The target is ubiquitin-related modifier 1 from Dekkera bruxellensis.

Target sequence: MAGGINVDVEFLGGLDSIFGGLTKAKCIVTRKDNNVPTMRDLLAYIVQNILVDREKDLCVFMQEENVRPGILVLINDTDWELEGELNYKLNNDDLISFTSTLHGG

Starting binder, a minibinder of 90 residues: SHAERIAEIRAMIARVRDRLVRYRKQHEIYIALLAETRAWLAENADSRGKLSIEYRFAKELEKKAERVIRRIEQRIEYYEELLAELEAML

Predicted starting complex, target first:
Amino acid sequence: MAGGINVDVEFLGGLDSIFGGLTKAKCIVTRKDNNVPTMRDLLAYIVQNILVDREKDLCVFMQEENVRPGILVLINDTDWELEGELNYKLNNDDLISFTSTLHGG
Amino acid sequence: SHAERIAEIRAMIARVRDRLVRYRKQHEIYIALLAETRAWLAENADSRGKLSIEYRFAKELEKKAERVIRRIEQRIEYYEELLAELEAML
């Protein structure tokens, strides 16, 4: 099998409530074309495989094809803006943190 | 050639400077977030407030912001040193 990229995901600031109470998940992300999976691919994986109620809760996590404003996205404790956002190529054992902030967007 | 080498060094300097601008901007954002989070925690630090789920979330955010700031400061120091080395090559 083509190898997937293993990443650890955290859901903080109350985001676990839309993910079945799961605060941490281990994700194996693949692409059919065998290119290195990106953050865009991880977001799709999370929505397809971890989000419990897409009809109700997609807008809590996503806005269009991006993460909802007010959610901090950290890649190994670095803001994803500094790493290429949706185009960041995942590395094995990356820690990806999604934290909803107190003030929201 | 010597001219090509100098052009390469100048291009690297430009990229490092652009990166430093972005890191310094992010540093300001996270310093402000941390200060705001700590102010909220202090305002809600009585025994009842500390039991709230919101207080726990704010403590989580505080810890994350602190780690992010440390990483930003380490990166800024690294890139400032790299910039000085590159400039010395000219």

All structures here are computed, and every effect on binding is a judgement drawn from how a prediction model rates the interface, not a measurement.

The first candidate changes Lys64 to Val in the binder's second helix. The lysine forms salt bridges with the target's Glu10 and Asp77, hydrogen-bonds to Ser97 and lies against Leu12 and Leu74. Predicted binding is stronger, and the candidate becomes the parent sequence, the best design so far and the basis for further changes. Valine only grazes the target's Leu12, Leu74 and Thr99, and binder Val68 loses contact with Asp77. A compact nonpolar group may suit this leucine-rich patch better than a charge that is costly to strip of water.

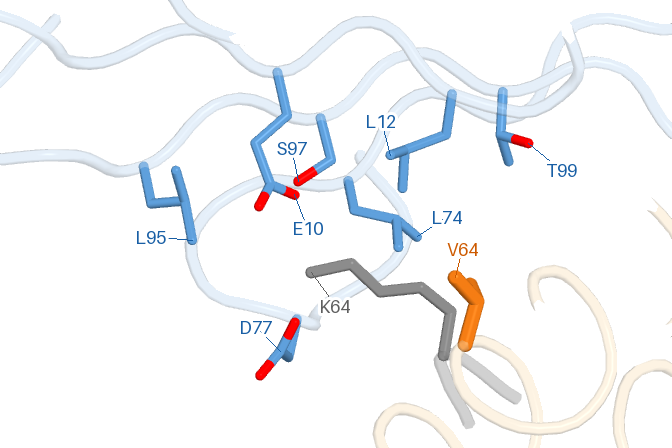
Lys64 to Val, with the old side chain in gray, the new in orange, and target residues including Glu10, Leu12, Leu74 and Asp77 in blue. These views use one predicted model apiece and draw its polar contacts as dashes; the text follows the consensus of the predictions, so the two can differ.

Two changes in the same helix follow, Phe57 to Asn and Val68 to Ala. The phenylalanine covers the target's loop residues Gly13 and Gly14, while the valine rests on Leu74. The pair outperforms the parent sequence in silico and is carried forward. Asn57 stays against Gly13 and hydrogen-bonds to the backbone of Gly14, whereas Ala68 just reaches Leu74 and Asp77. Binder Glu60 now meets Leu12, Val64 settles on Leu74, and Arg67 bonds to Ser97. Glycines leave their backbone accessible to a polar partner, and smaller side chains may let the helix sit closer, but the two contributions cannot be separated.

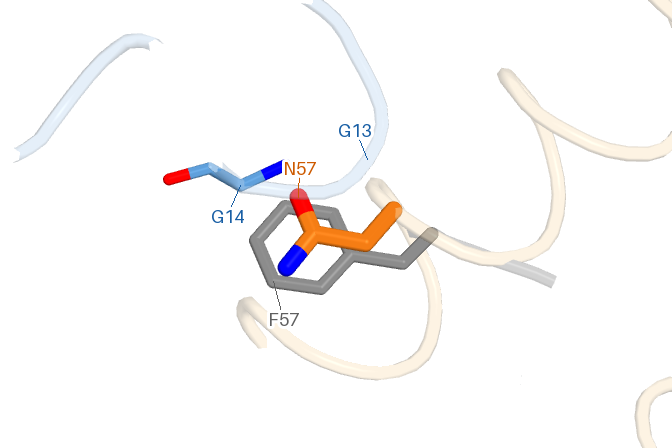
Phe57 to Asn beside the target's Gly13 and Gly14.

The next candidate combines Arg22 to His and Thr37 to Ile in the first helix with Arg71 to Phe in the second. Arg22 skims the target's Glu81 and Leu82, Thr37 skims Leu102, and Arg71 lies on Asp77 while hydrogen-bonding to the Asn76 backbone. Predicted affinity is much lower, so the parent sequence stands. His22 and Ile37 make only marginal contact, Phe71 keeps Asp77 without the hydrogen bond, and binder Glu60 leaves Leu12. An aromatic ring may be ill suited to this polar loop, although any of the changes could be responsible.

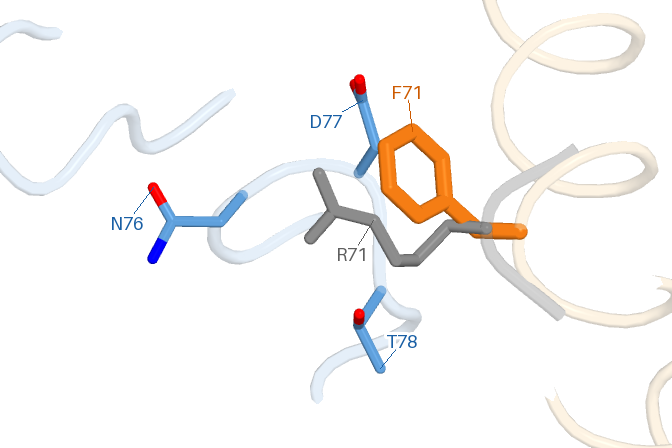
Arg71 to Phe near the target's Asn76, Asp77 and Thr78.

Binder Ala68, lightly touching the target's Leu74 and Asp77, is then changed to Glu alone. The result is far inferior by the score and is discarded. The glutamate lies on Leu74 with its charge close to Asp77. Binder Leu33 gains contact with Leu72, but Val64 comes off Leu74, and Arg67 loses its salt bridge to Glu10 and its packing against Asp77. Repulsion between the carboxylates, together with added bulk, probably unsettles the centre of the interface.

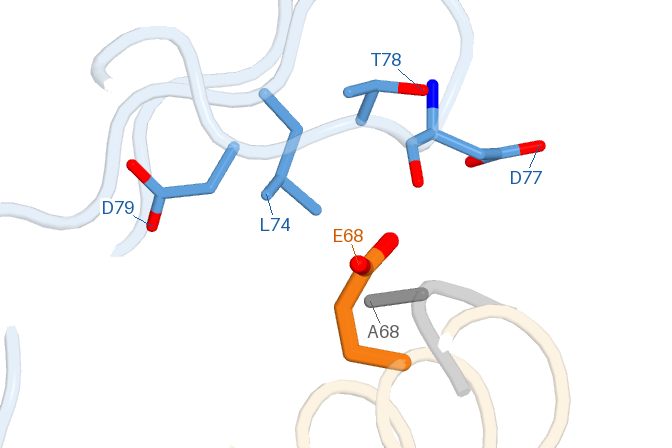
Ala68 to Glu among the target's Leu74, Asp77, Thr78 and Asp79.

Another candidate carries Arg19 to Leu, Glu60 to Gln and Ala84 to Gly. Of these binder residues only Glu60 holds the target steadily, lying on Leu12 and hydrogen-bonding to the Gly13 backbone. Predicted binding is improved, and all three changes enter the parent sequence. Gln60 preserves the same contacts, Leu19 and Gly84 stay clear of the target, and binder Leu61 gains contact with Thr99. A neutral amide may be more comfortable than a carboxylate against this acidic target, though the distant changes could also contribute.

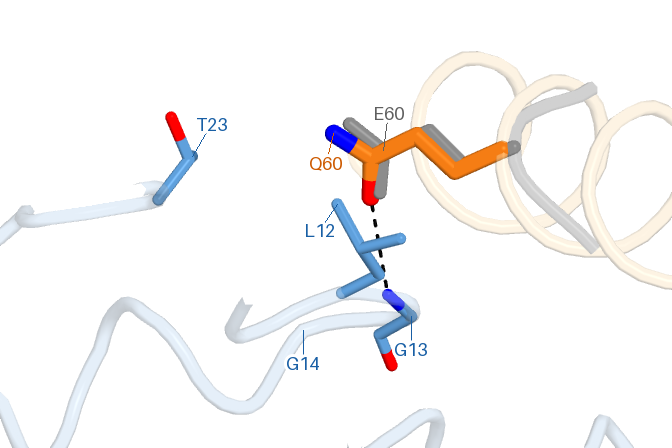
Glu60 to Gln with the target's Leu12, Gly13, Gly14 and Thr23.

Arg22 to Tyr is tested together with Thr37 to Leu. In the current parent sequence, Arg22 hydrogen-bonds to the backbone of the target's Glu81 and rests on Leu82, while Thr37 brushes Leu102. This candidate underperforms heavily in silico and is dropped. Tyr22 retains only a faint contact with Leu82, and Leu37 has no stable partner. Binder Gln26 stops packing against Asp79 and Leu82, although Arg75 gains a hydrogen bond to Thr78. A rigid ring at position 22 may loosen the first helix's hold, but a larger nonpolar residue at 37 is an equally recurrent suspect.

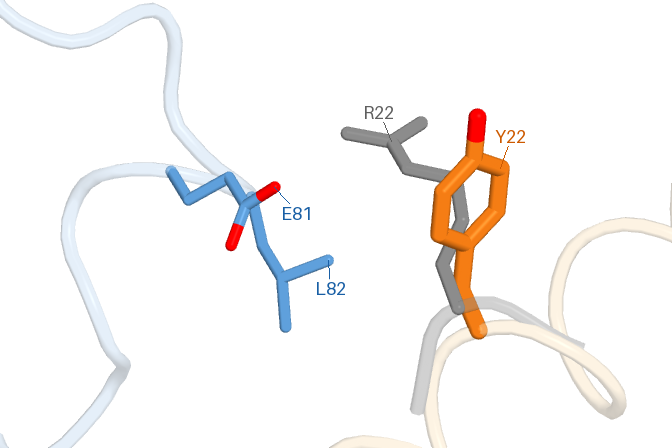
Arg22 to Tyr beside the target's Glu81 and Leu82.

Further along the second helix, Arg71 to Asp is paired with Arg75 to Thr. Arg71 engages the target's Asn76 backbone and Asp77, whereas Arg75 only grazes Thr78 and Glu83. Predicted binding is essentially unchanged, and the parent sequence is retained. Asp71 lies against Asp77 and Thr78 and hydrogen-bonds to the latter, while Thr75 makes no lasting contact. Position 71 therefore seems to need neither a positive charge nor the Asn76 bond, perhaps because another polar contact can substitute.

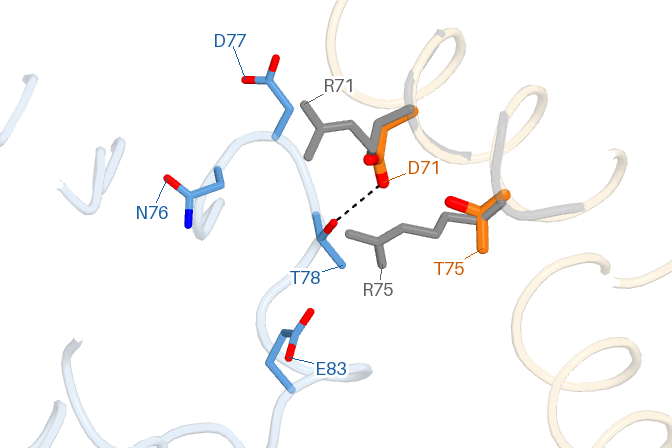
Arg71 to Asp and Arg75 to Thr near the target's Asn76, Asp77, Thr78 and Glu83.

In the first helix, Tyr30 is changed to Trp. The tyrosine lies across the target's Leu72, Leu74 and Asp79 and hydrogen-bonds to that aspartate. Predicted binding is weaker, and tyrosine stays. Tryptophan reproduces these contacts, but binder Leu61 and Val64 both leave Thr99, with Leu61 now meeting Leu102. The larger ring may displace the neighbouring helix.

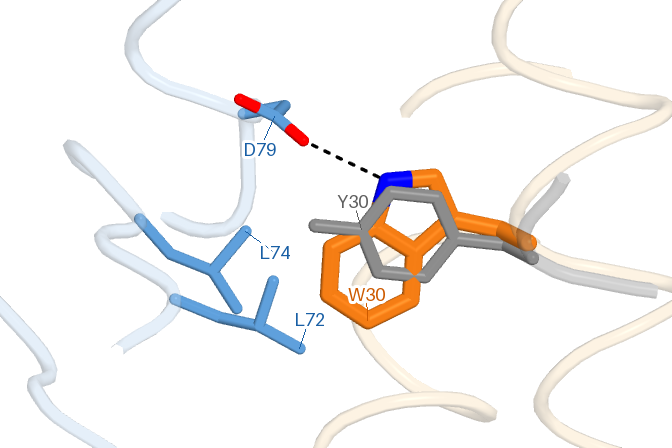
Tyr30 to Trp against the target's Leu72, Leu74 and Asp79.

Glu36 to Ser comes with Arg75 to Tyr. Binder Glu36 lies against the target's His103 and hydrogen-bonds to it, and Arg75 is in slight contact with Thr78 and Glu83. By the score, the candidate is level with the parent sequence, which remains in place. Ser36 gives up His103 and Tyr75 merely skims Thr78, suggesting that both positions are peripheral.

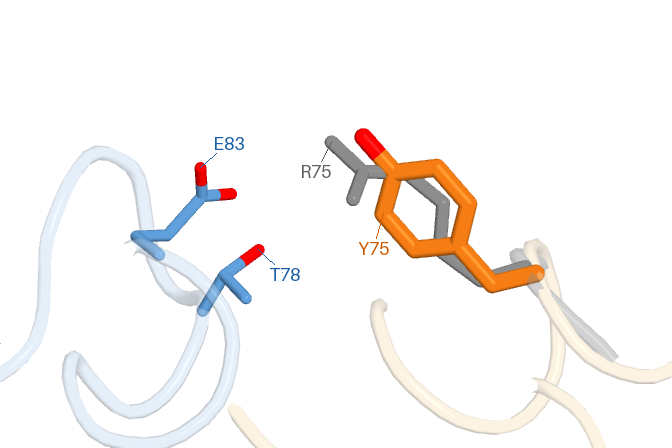
Arg75 to Tyr near the target's Thr78 and Glu83.

The following candidate changes Trp40 to Leu, Arg56 to Ile and Asn57 to Leu. Trp40 rests on the target's Leu102, Arg56 forms a salt bridge with Asp16, and Asn57 contacts Gly13 and bonds to the Gly14 backbone. Predicted affinity is lower, and none is kept. Leu40 and Ile56 have no stable target contact, Leu57 keeps only Gly13, and binder Leu61 leaves Thr99. Aliphatic side chains cannot supply the lost polar bonds, but the missing tryptophan may matter as much.

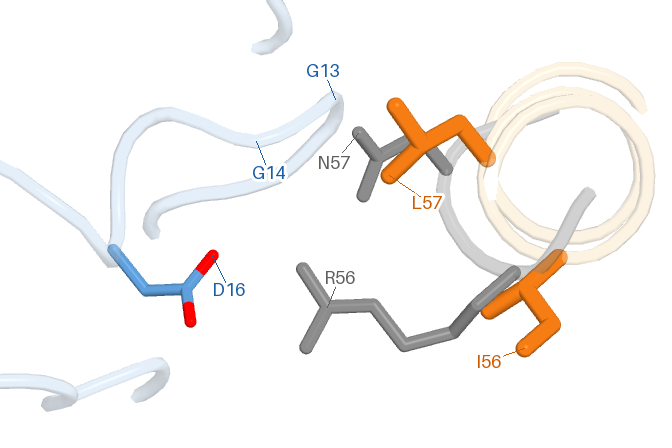
Asn57 to Leu and Arg56 to Ile beside the target's Gly13, Gly14 and Asp16.

Met12 to Gln, Tyr23 to His and Arg56 to His are made together. Binder Met12 has no steady target partner, Tyr23 lies on the target's Leu82, and Arg56 pairs with Asp16. The candidate performs on a par with the parent sequence in silico and is not adopted. Gln12 remains uninvolved, His23 still covers Leu82, and His56 lets go of Asp16. Binder Leu61 and Arg75 gain packing on Leu102 and Thr78, respectively. The salt bridge appears dispensable, unless these gains offset its loss.

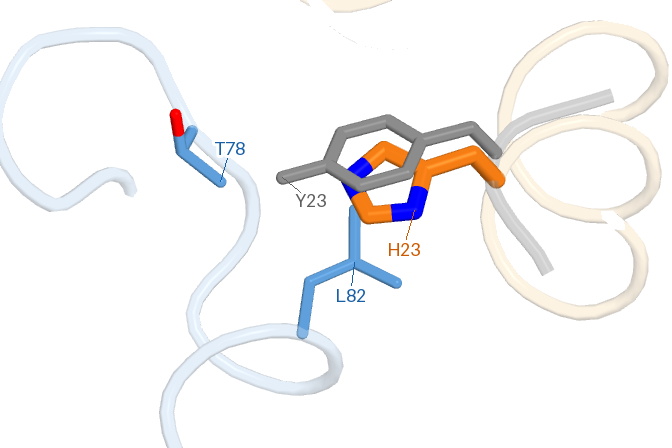
Tyr23 to His, with the target's Leu82 and Thr78.

Binder Glu36, the hydrogen-bonding partner of the target's His103, is next changed to Gln alone. Predicted affinity stays about the same, as does the parent sequence. Despite its similar length, glutamine does not hold His103. This isolated change suggests that the bond adds little, perhaps because water competes for it near the target's tail.

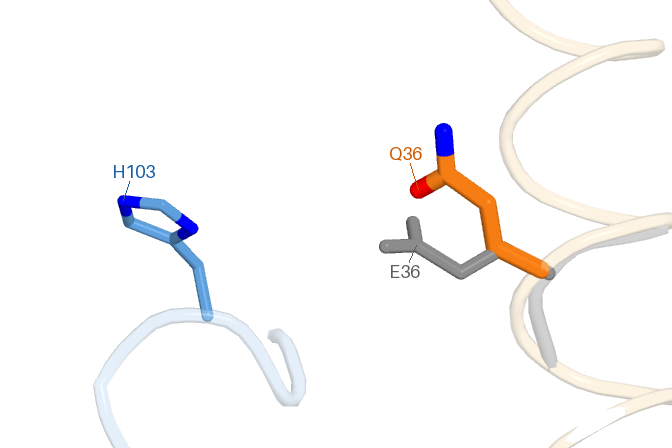
Glu36 to Gln beside the target's His103.

A further candidate joins Tyr30 to Gln, Arg56 to Gln and Arg71 to Trp. The original residues contact, in turn, the target's Leu72, Leu74 and Asp79; its Asp16; and its Asn76 and Asp77. Predicted binding is greatly reduced, and the candidate is set aside. The model cannot place this binder reliably, so no new contacts can be described. Removing the ring from the leucine patch and adding a bulky one at 71 are both plausible causes.

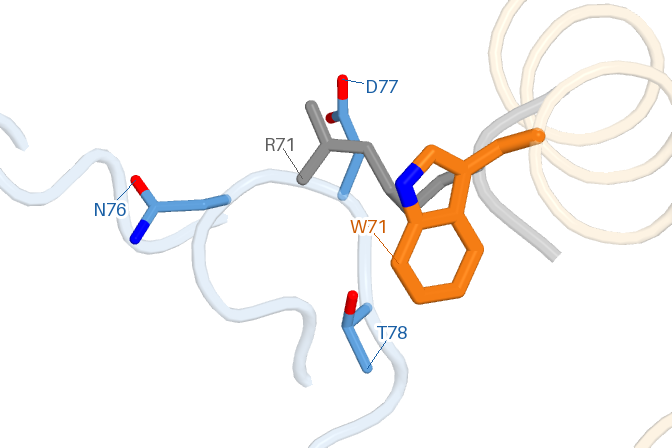
Arg71 to Trp near the target's Asn76, Asp77 and Thr78, with the variant laid onto the parent sequence's pose.

Ala58, a second-helix residue at the limit of contact with the target's Leu102, is changed to Phe. Predicted binding is about as strong as before, and alanine is retained. The ring likewise only brushes Leu102, so its extra nonpolar surface apparently goes unused.

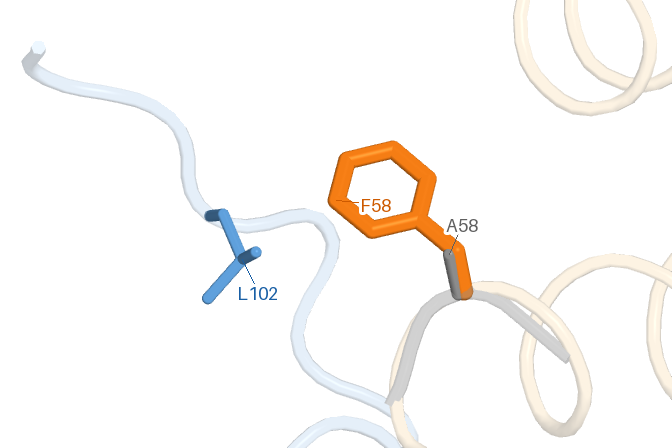
Ala58 to Phe near the target's Leu102.

Arg56 to Asn, Asn57 to Ala and Arg71 to Trp make up the next candidate. These binder residues supply the salt bridge to the target's Asp16 and the hydrogen bonds to the Gly14 and Asn76 backbones, respectively. It is markedly inferior by the score and is not pursued. All these bonds disappear: Asn56 has no stable partner, Ala57 keeps only Gly13, and Trp71 hovers at the edge of Asn76, Asp77 and Thr78. Binder Leu61 and Val64 also leave Thr99, and Arg67 loses Ser97. An aromatic residue at 71 again accompanies a large drop, though the change at 57 may share the responsibility.

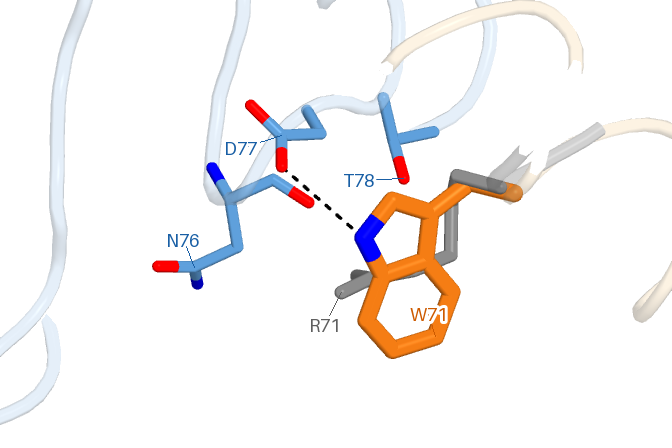
Arg71 to Trp with the target's Asn76, Asp77 and Thr78.

Binder Arg75, in glancing contact with the target's Thr78 and Glu83, is changed to Phe. Predicted binding is effectively unchanged, so the parent sequence continues. The ring only grazes Thr78, consistent with a position too far out to matter much.

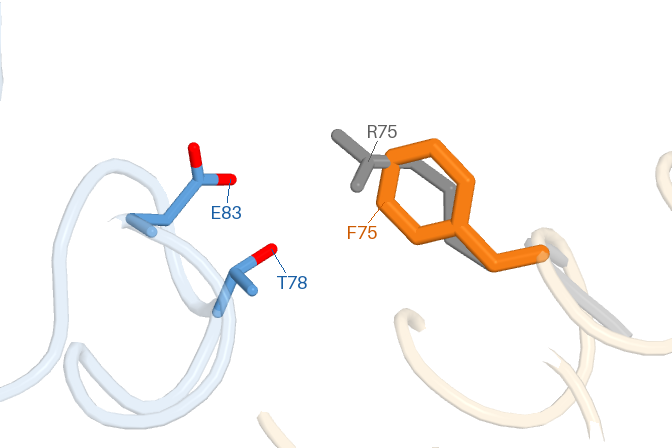
Arg75 to Phe near the target's Thr78 and Glu83.

Arg22 to Lys alters the binder residue that bonds to the target's Glu81 backbone and rests on Leu82. The candidate is comparable in silico and does not replace the parent sequence. Lysine loses the hydrogen bond but keeps the packing. A long, flexible, positive side chain may thus be sufficient here.

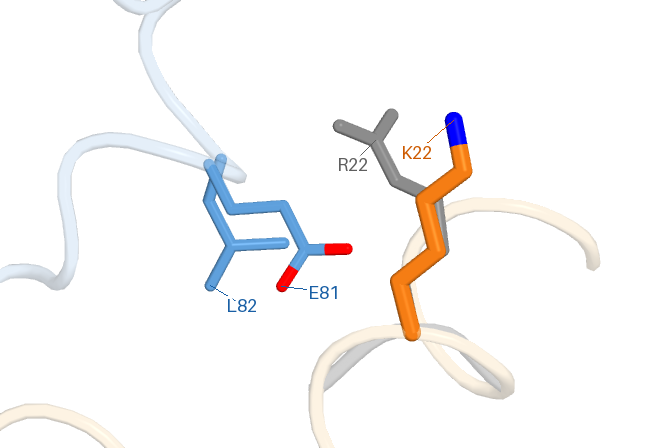
Arg22 to Lys beside the target's Glu81 and Leu82.

Binder Gln60, which lies on the target's Leu12 and bonds to the Gly13 backbone, is changed to Val. Predicted binding is reduced, and glutamine stays. Valine keeps Leu12 but has no side-chain group for the hydrogen bond. Neighbouring contacts also go: binder Arg56 with Asp16, Asn57 with the Gly14 backbone, and Leu61 with Thr99. The long polar side chain probably anchors this end of the helix to the glycine loop.

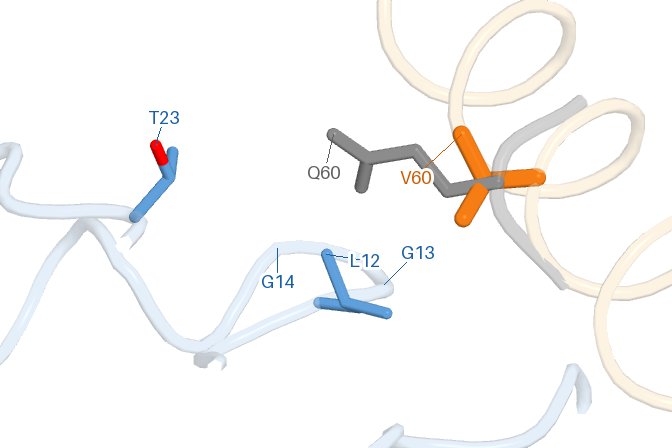
Gln60 to Val with the target's Leu12, Gly13, Gly14 and Thr23.

Glu36 to Lys reverses the charge of the binder residue that touches and bonds to the target's His103. Predicted affinity is much the same, and the change is not taken up. Lysine makes no lasting target contact, supporting the view that this position contributes little.

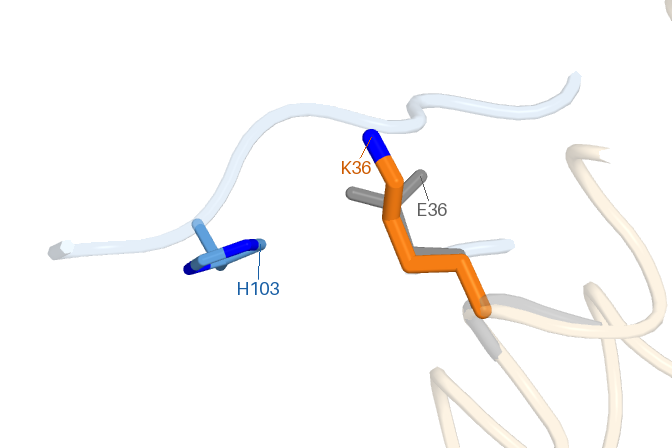
Glu36 to Lys beside the target's His103.

The best design overall is the parent sequence carrying Arg19 to Leu, Phe57 to Asn, Glu60 to Gln, Lys64 to Val, Val68 to Ala and Ala84 to Gly. It is far superior to the starting binder by the score, and its interface is predicted with confidence.

Final sequence: SHAERIAEIRAMIARVRDLLVRYRKQHEIYIALLAETRAWLAENADSRGKLSIEYRNAKQLEKVAERAIRRIEQRIEYYEELLGELEAML

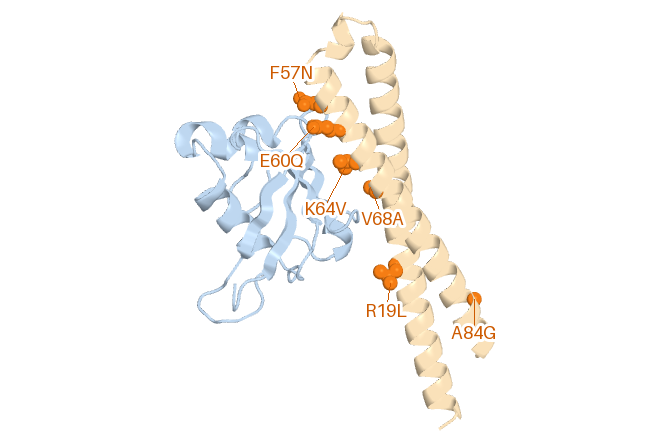
The final complex, with the target in pale blue, the binder in pale orange, and side chains that differ from the start as orange spheres.

The predictions favor a compact nonpolar centre bordered by polar contacts. Binder Val64 and Ala68 suit the target's Leu74 patch, with Tyr30 spanning Leu72, Leu74 and Asp79. At the glycine loop, they favor side chains that hydrogen-bond to the backbone, as Gln60 and Asn57 do, although the latter is never tested alone. Binder Gln26, Leu61 and Arg67 also carry the modelled interface, on Asp79 to Leu82, on Thr99 and Thr101, and on Glu10, Asp77 and Ser97, respectively, but are never varied. Position 22 accepts Arg or Lys against Leu82, and positions 36, 58 and 75 tolerate the changes tried.

The predictions disfavor Lys at 64, Glu at 68 beside the target's Asp77, Trp at 30 and Val at 60. Rings at 22 or 71, larger nonpolar residues at 37 and the loss of Trp40 also warrant caution, though the evidence against them comes only from combined changes.